User: The target is a DUF732 domain-containing protein from Rhodobacterales.

Target sequence: MPNFRTKIRKRQSLRTKTLSLALSIACAAIPATASQPVWQPAIYCAALDFARAELLAEADGGMPDWVGTTQSAEQSGRGYLRIAAEALDCPPRNVLAAYLTNARIGVRHRMETAIGYGIDPSVMALPIASEAELVCELHFDPDLLEAARAAEATDPPEALCPNTE

Starting minibinder sequence: MREEVEELFKKARDEGGDPREILSELMRLLVRLLDKDDDEDDDEASRRFGSILSAIFRIIFRDPGRGGRPEFIDMFWYLAARYADRFKRR

In silico complex, binder last:
Amino acid sequence: MPNFRTKIRKRQSLRTKTLSLALSIACAAIPATASQPVWQPAIYCAALDFARAELLAEADGGMPDWVGTTQSAEQSGRGYLRIAAEALDCPPRNVLAAYLTNARIGVRHRMETAIGYGIDPSVMALPIASEAELVCELHFDPDLLEAARAAEATDPPEALCPNTE
Amino acid sequence: MREEVEELFKKARDEGGDPREILSELMRLLVRLLDKDDDEDDDEASRRFGSILSAIFRIIFRDPGRGGRPEFIDMFWYLAARYADRFKRR
């Protein structure tokens, strides 16, 4: 059974292979490697999933099962927005929406590039879904992502940001 | 072939790999996909193709103009567009 949990970079162990080497080097006050803040990848992955949902809706059942469904893609996109909102300490809704809009422009630009080379627009769901699977699913803790998606599956969705609209 | 695409993603991510080498490997994978057309179900083929297209986007948008010669990129997209016809709705 293919599932995304087996693709997650599981902590194999706290093997000293990388940690002890880092400890040796860290005798100097090396600043922590600046990884991208969690909210930026979450916004990008939301943009991918909303693009995937739109492509699935336009295809109206013509896509392979692994690409997903419109509903599951929308739920996953909202899950990523939940992760981003939490990481940003519950920003105003218009700020989150602006971040999402910018990321979606970037995703659209990639699609337009491939279409310009002759790829049929309906096929673009495949690379979008593949990136969601191979990059986004692997980037986040699977339990975090599952919880965020589940919170968006209820009606109404579980509250996240008290006193914020 | 899917394993090979996943290794290319890892190589590109972890090694900062040479875009020209990665593009050459993606082309080789695409040609293999075209050759093995007869024995692969559509779901698995679509996954592999999607992976190849997704990987090329990372090269093109990471370092445009340095990923390879224009005619090589044009050939990649020509072959990709032909294979993509397999997945057009109707």

Reply: All structures and binding effects discussed here are computed, not measured.

User: What do S46I and S54T, both in binder helix 3, do?

Reply: Computed binding goes down sharply. Originally, S46 hydrogen-bonds to target W66 and lies against L126, while S54 rests on target P127. The variant cannot be placed reliably on the target. Both new side chains are beta-branched and may crowd these spots, but their effects cannot be separated.

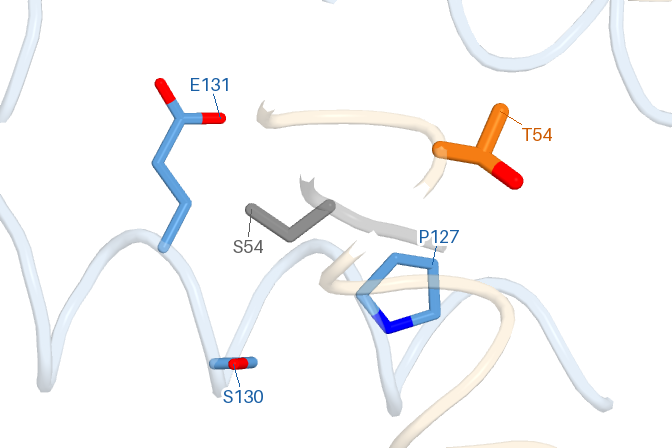
S54T laid onto the earlier pose near target P127, S130 and E131, with the old side chain gray, the new one orange and target residues blue. These views use one predicted model apiece and draw its polar contacts as dashes; some don't hold up in repeat predictions, and the text doesn't count them.

User: What about R47P, in the same helix?

Reply: Predicted binding is greatly reduced. R47 leans on target W66 and forms a salt bridge with E133, and with proline no convincing complex emerges. Proline removes the charge and long side chain and also disrupts helices, so either effect could be responsible.

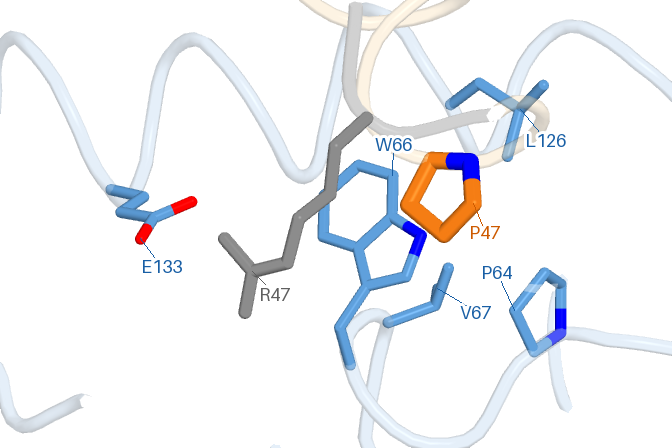
R47P laid onto the earlier pose, near target W66, L126 and E133.

User: And S46D on its own?

Reply: The modelled interaction gets stronger, making this variant the incumbent. Aspartate gives up serine's contacts with target W66 and L126 and sits against P64. The binder repositions, bringing its F49 onto target L126 and its F87 onto M63 and P64, while its F61 leaves target T113 and its A81 leaves G118. The gain may come from this new seating, as the aspartate finds no salt bridge.

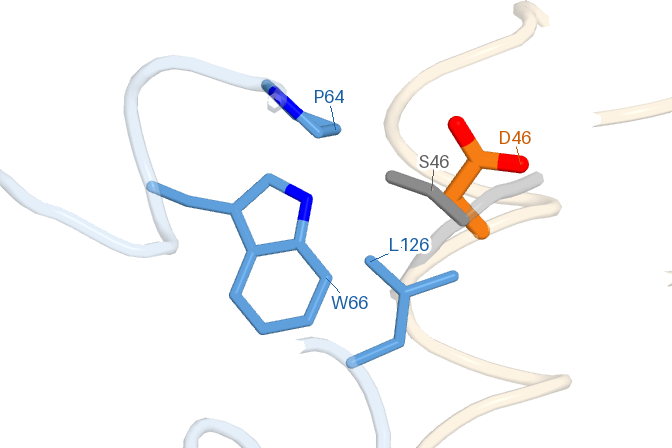
S46D with target P64, W66 and L126.

User: How does S54F in helix 3 compare with that incumbent?

Reply: Computed binding drops steeply. S54 only grazes target P127, S130 and E131, and the phenylalanine variant has no dependable binding geometry. A large ring may be hard to accommodate with the binder seated this way.

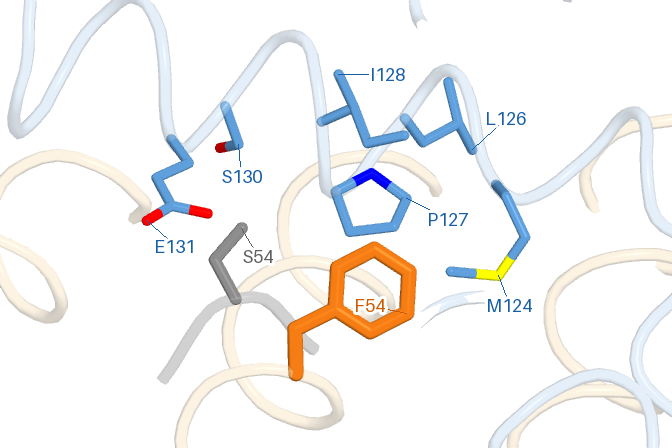
S54F laid onto the earlier pose, near target P127, S130 and E131.

User: What happens with A81N, in helix 4?

Reply: Predicted binding is reduced. A81 only brushes target Y117 and I119, whereas asparagine hydrogen-bonds to the backbone of target G118 and D120. However, the binder moves: its A84 loses target I119, and its K88 loses both a hydrogen bond to S122 and contact with V123. Here those losses seem to outweigh the new bonds.

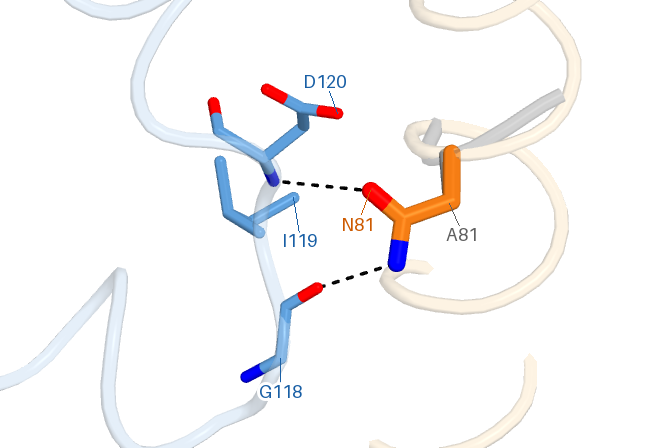
A81N with target G118, I119 and D120, the old binder laid onto the new pose.

User: Suppose R13K in helix 1 is combined with F87M in helix 4.

Reply: The modelled interaction gets weaker. Neither residue at binder position 13 engages the target consistently. Methionine keeps F87's contacts with target V123 and L126 but loses M63 and P64. As the binder resettles, its R58 gains target E131 and its W77 gains T113, but its F9, A84 and K88 lose L134, I119 and S122, respectively. The cost cannot be pinned on either replacement.

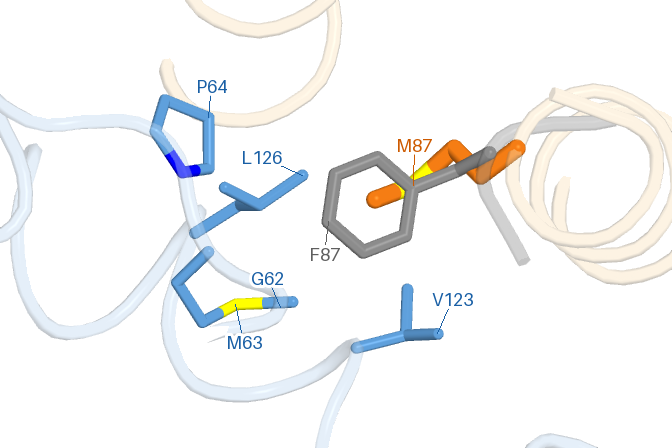
F87M with target M63, P64, V123 and L126.

User: How about W77V with F87R, both in helix 4?

Reply: Computed binding goes up, and both replacements enter the incumbent. W77 covers target A114, Y117 and I119, while the smaller valine meets Y117 and G118. Arginine trades F87's nonpolar contacts for a hydrogen bond to the backbone of target G62, a loop position its long side chain can reach.

In the adjusted pose, binder D43, F61 and I73 gain target P64, T113 and Y117, respectively. Binder S51 loses a hydrogen bond to target S130, F57 loses R110, and A84 loses I119. The pair may allow a better overall fit, though neither replacement can take the credit alone.

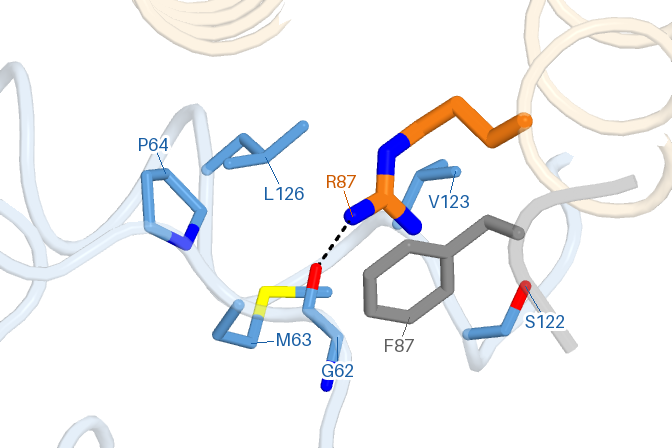
F87R with target G62, M63, P64, V123 and L126.

User: What follows from G50P in helix 3 and R90V at the binder's tail?

Reply: Predicted binding falls by a wide margin, and the binder's placement becomes uncertain. In the incumbent, G50 skims target L126, P127 and S130, and R90 lightly touches target G62. A proline within the helix, so close to the target, is the likelier culprit, but this pair cannot establish that.

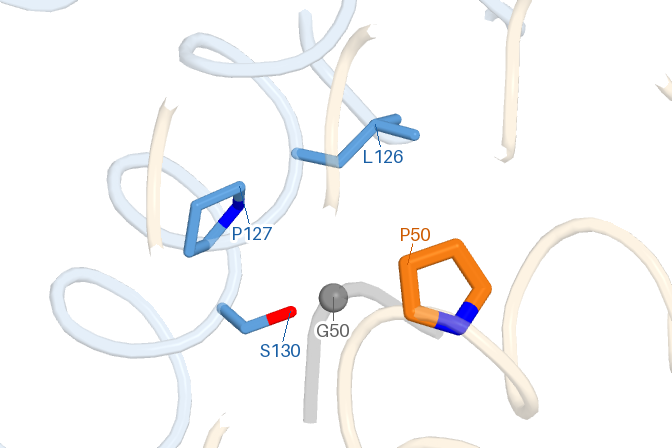
G50P laid onto the earlier pose, near target L126, P127 and S130.

User: And R58S with R62I, further along helix 3?

Reply: Computed binding goes down. Serine loses R58's salt bridge with target E131, while binder position 62 makes no lasting contact either way. The binder shifts so that its R2 reaches target E133 and L134, and its F9 leaves L134. The lost charge pair plausibly contributes, although it is not isolated.

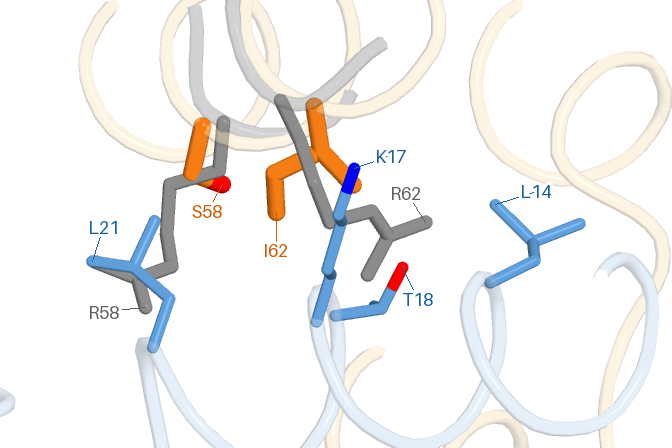
R62I and R58S with target L14, K17, T18 and L21, the old binder laid onto the new pose.

User: What do E15V, in a binder loop, and G50V in helix 3 do together?

Reply: The modelled interaction gets much weaker, with no trustworthy arrangement of the complex. E15 has no persistent target partner, while G50 lies just against target L126, P127 and S130. Both variants that enlarge G50 fare badly, suggesting little room there, though each carries another replacement.

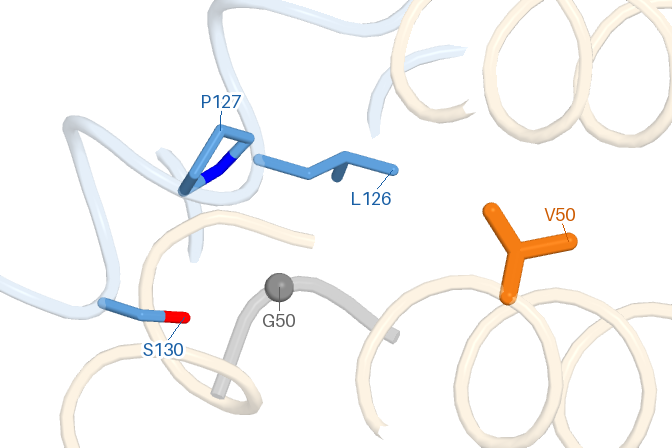
G50V laid onto the earlier pose, near target L126, P127 and S130.

User: What about D46R plus R58V, both in helix 3?

Reply: Predicted binding is heavily reduced, and the variant finds no well-defined position. In the incumbent, D46 nestles against target P64 and L126, and R58 pairs with target E131. Arginine brings bulk and the opposite charge to position 46, while valine cannot form a salt bridge. Either could matter.

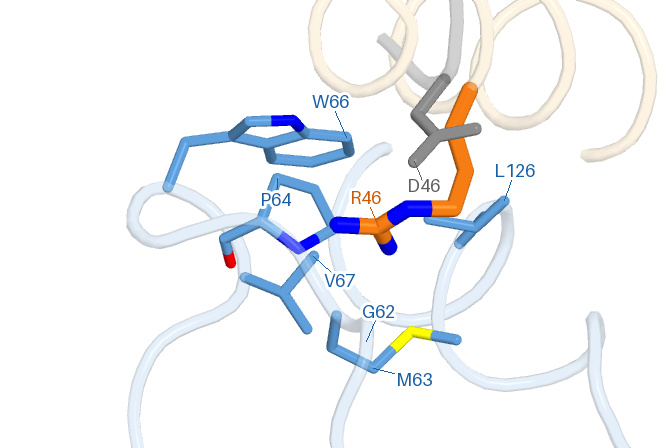
D46R laid onto the earlier pose, near target P64, W66 and L126.

User: What does S54F do now that the incumbent carries W77V and F87R?

Reply: Predicted binding is essentially unchanged, so the incumbent stays. Where serine grazes target P127, S130 and E131, the ring lies against P127, E131, L134 and V135, with some movement of the binder. The helix 4 replacements apparently permit a seating that accommodates the previously costly ring, but its extra contacts bring no clear benefit.

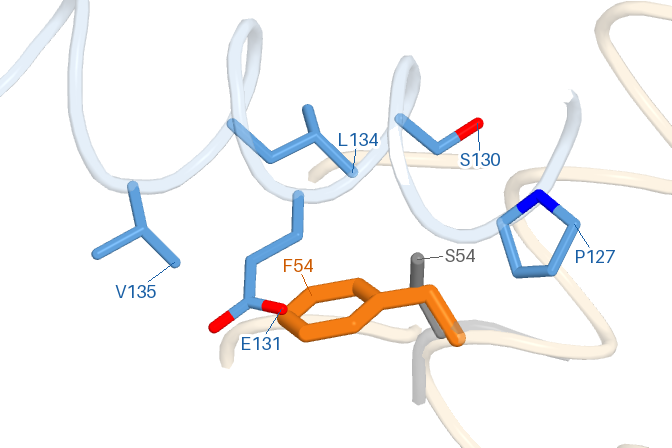
S54F with target P127, S130, E131, L134 and V135.

User: How does L53I, in helix 3, fare?

Reply: Computed binding goes down. Both side chains rest on target P127, so the local contact does not explain the result. Elsewhere, binder R2 gains a salt bridge to target E133, but binder F9 loses L134, and binder R58 swaps its E131 salt bridge for contact with V135. Isoleucine's branching near the backbone may subtly disturb the helix.

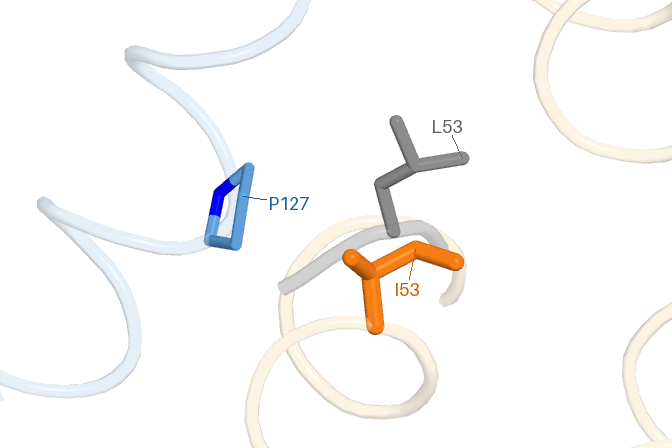
L53I with target P127.

User: And L53Y together with F57H, a turn along that helix?

Reply: The modelled interaction weakens. Tyrosine keeps target P127 and adds I119. Histidine abandons F57's contacts with target A114, M124 and P127, instead touching R110 and hydrogen-bonding to its backbone. The binder moves, its R2 pairing with target E133 and its F61 losing R110. A polar ring probably suits that nonpolar patch less well, though tyrosine may share the blame.

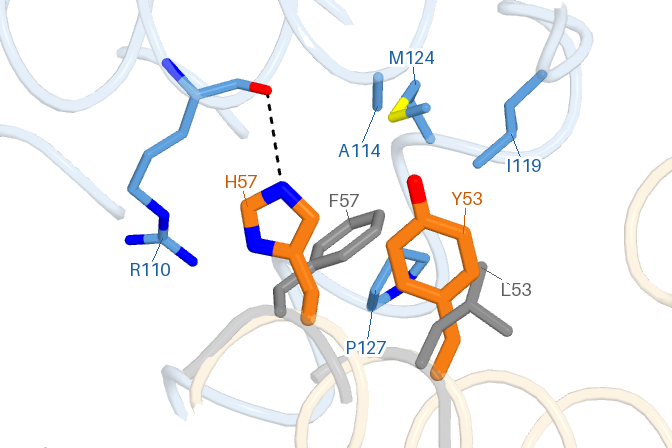
F57H and L53Y with target R110, A114, I119, M124 and P127, the old binder laid onto the new pose.

User: What happens when S51E in helix 3 accompanies A81N in helix 4?

Reply: Predicted binding is improved, and this variant becomes the incumbent. Glutamate keeps position 51's backbone hydrogen bond to target S130, and its longer side chain reaches L134. A81 has no regular partner by this stage, whereas asparagine bonds to the backbone of target G118 and D120 and touches I119. Binder R13 gains target V135 and binder F57 gains I119, although binder D85 comes near the like-charged target D120.

Unlike in the earlier A81N variant, these bonds form without the binder shifting. That could reflect S51E, the intervening W77V and F87R, or both.

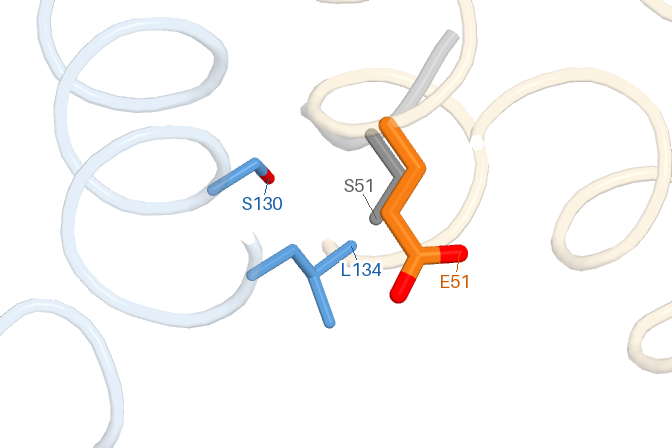
S51E with target S130 and L134.

User: What about G65E, in the loop after helix 3?

Reply: Computed binding stays about level, and glycine is retained. Neither residue holds a contact with the target, so the added charge appears to have little to act on.

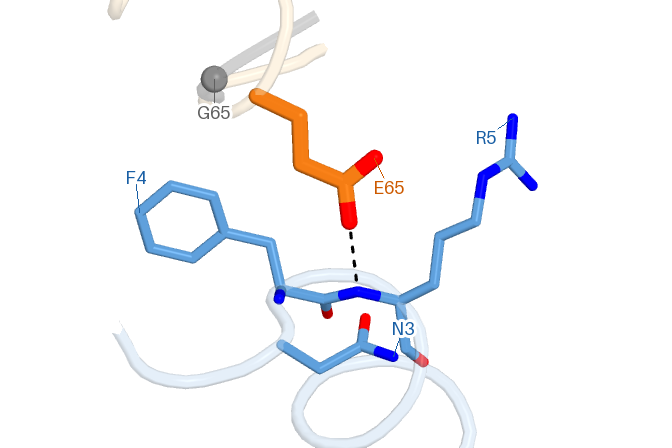
G65E with target N3, F4 and R5.

User: What is the effect of F9K in helix 1 with A80G in helix 4?

Reply: The modelled interaction gets weaker. F9 lies across target L134 and V135, whereas lysine only brushes L134. Binder position 80 grazes target I119 either way. Binder R13 also loses V135 and its hydrogen bond to the L134 backbone, and binder F57 loses I119. Lysine is probably a poor cover for that hydrophobic patch, and glycine may loosen helix 4, but the effects are not separated.

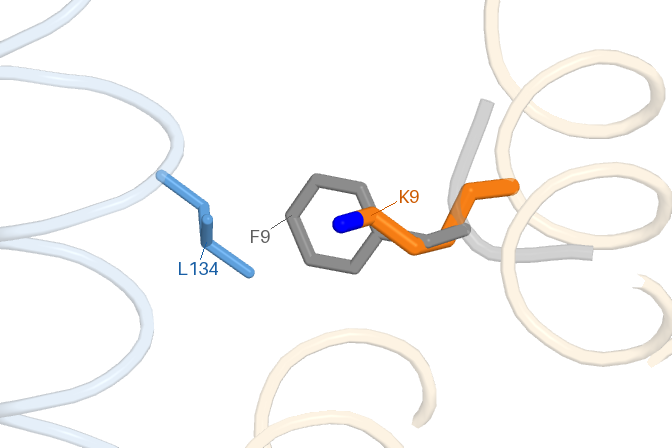
F9K with target L134, the old binder laid onto the new pose.

User: And E71R with Y78D, both in helix 4?

Reply: Predicted binding is about the same, and neither replacement is kept. Neither position engages the target steadily before or after, which may explain the tolerance. Binder F61 loses target A114 without evident cost.

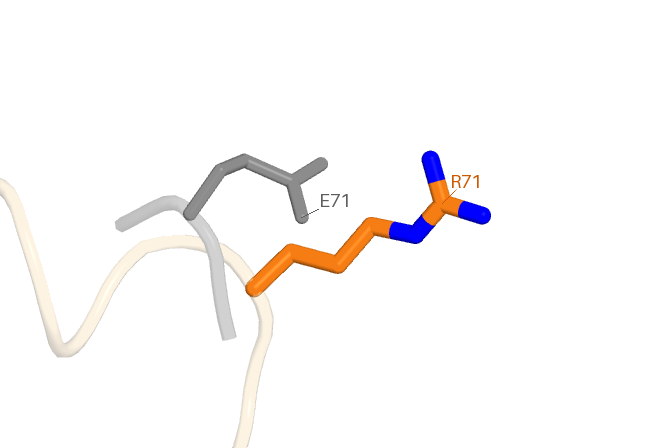
E71R, with no target residue close enough to be drawn.

User: Which design is best overall?

Reply: The incumbent carrying S46D, S51E, W77V, A81N and F87R. Its predicted binding is greatly improved over the start, and its interface is modelled with confidence.

Final sequence: MREEVEELFKKARDEGGDPREILSELMRLLVRLLDKDDDEDDDEADRRFGEILSAIFRIIFRDPGRGGRPEFIDMFVYLANRYADRRKRR

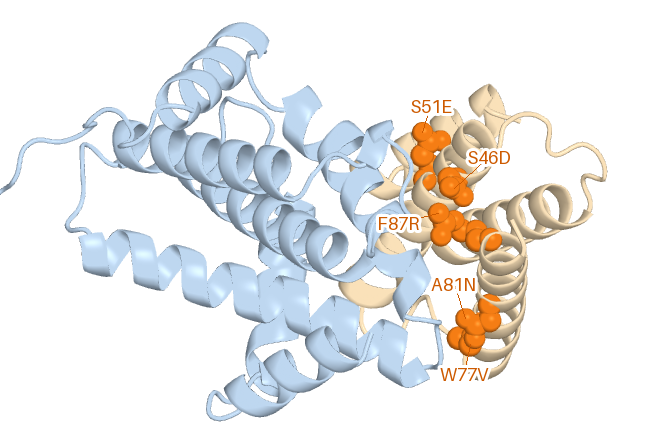
The whole final complex, with the target pale blue, the binder pale orange and side chains that differ from the start as orange spheres.

User: What does this target want from a binder?

Reply: The predictions favor a nonpolar center on helix 3. Binder F49 covers target V123 and L126, L53 meets P127, F57 spans A114, I119, M124 and P127, and F61 lies against R110, T113 and A114. From helix 1, binder F9 covers target L134 and V135.

Around that center, they favor arginines at binder positions 47 and 58 to pair with target E133 and E131, and aspartate at 46 beside target P64. On helix 4, binder N81 and R87 hydrogen-bond to the target's loop backbone, K88 pairs with target D120, and I73 and the compact V77 meet target Y117. The support for V77 with R87, and for E51 with N81, applies to each pair jointly.

The predictions argue against proline in helix 3 and isoleucine at binder position 53. Less certainly, since the evidence comes from paired replacements, they disfavor enlarging G50, bulky residues at 46 and polar residues at 9 or 57. Extra contacts alone do not ensure better computed binding: S54F and A81N each fare differently depending on the rest of the binder.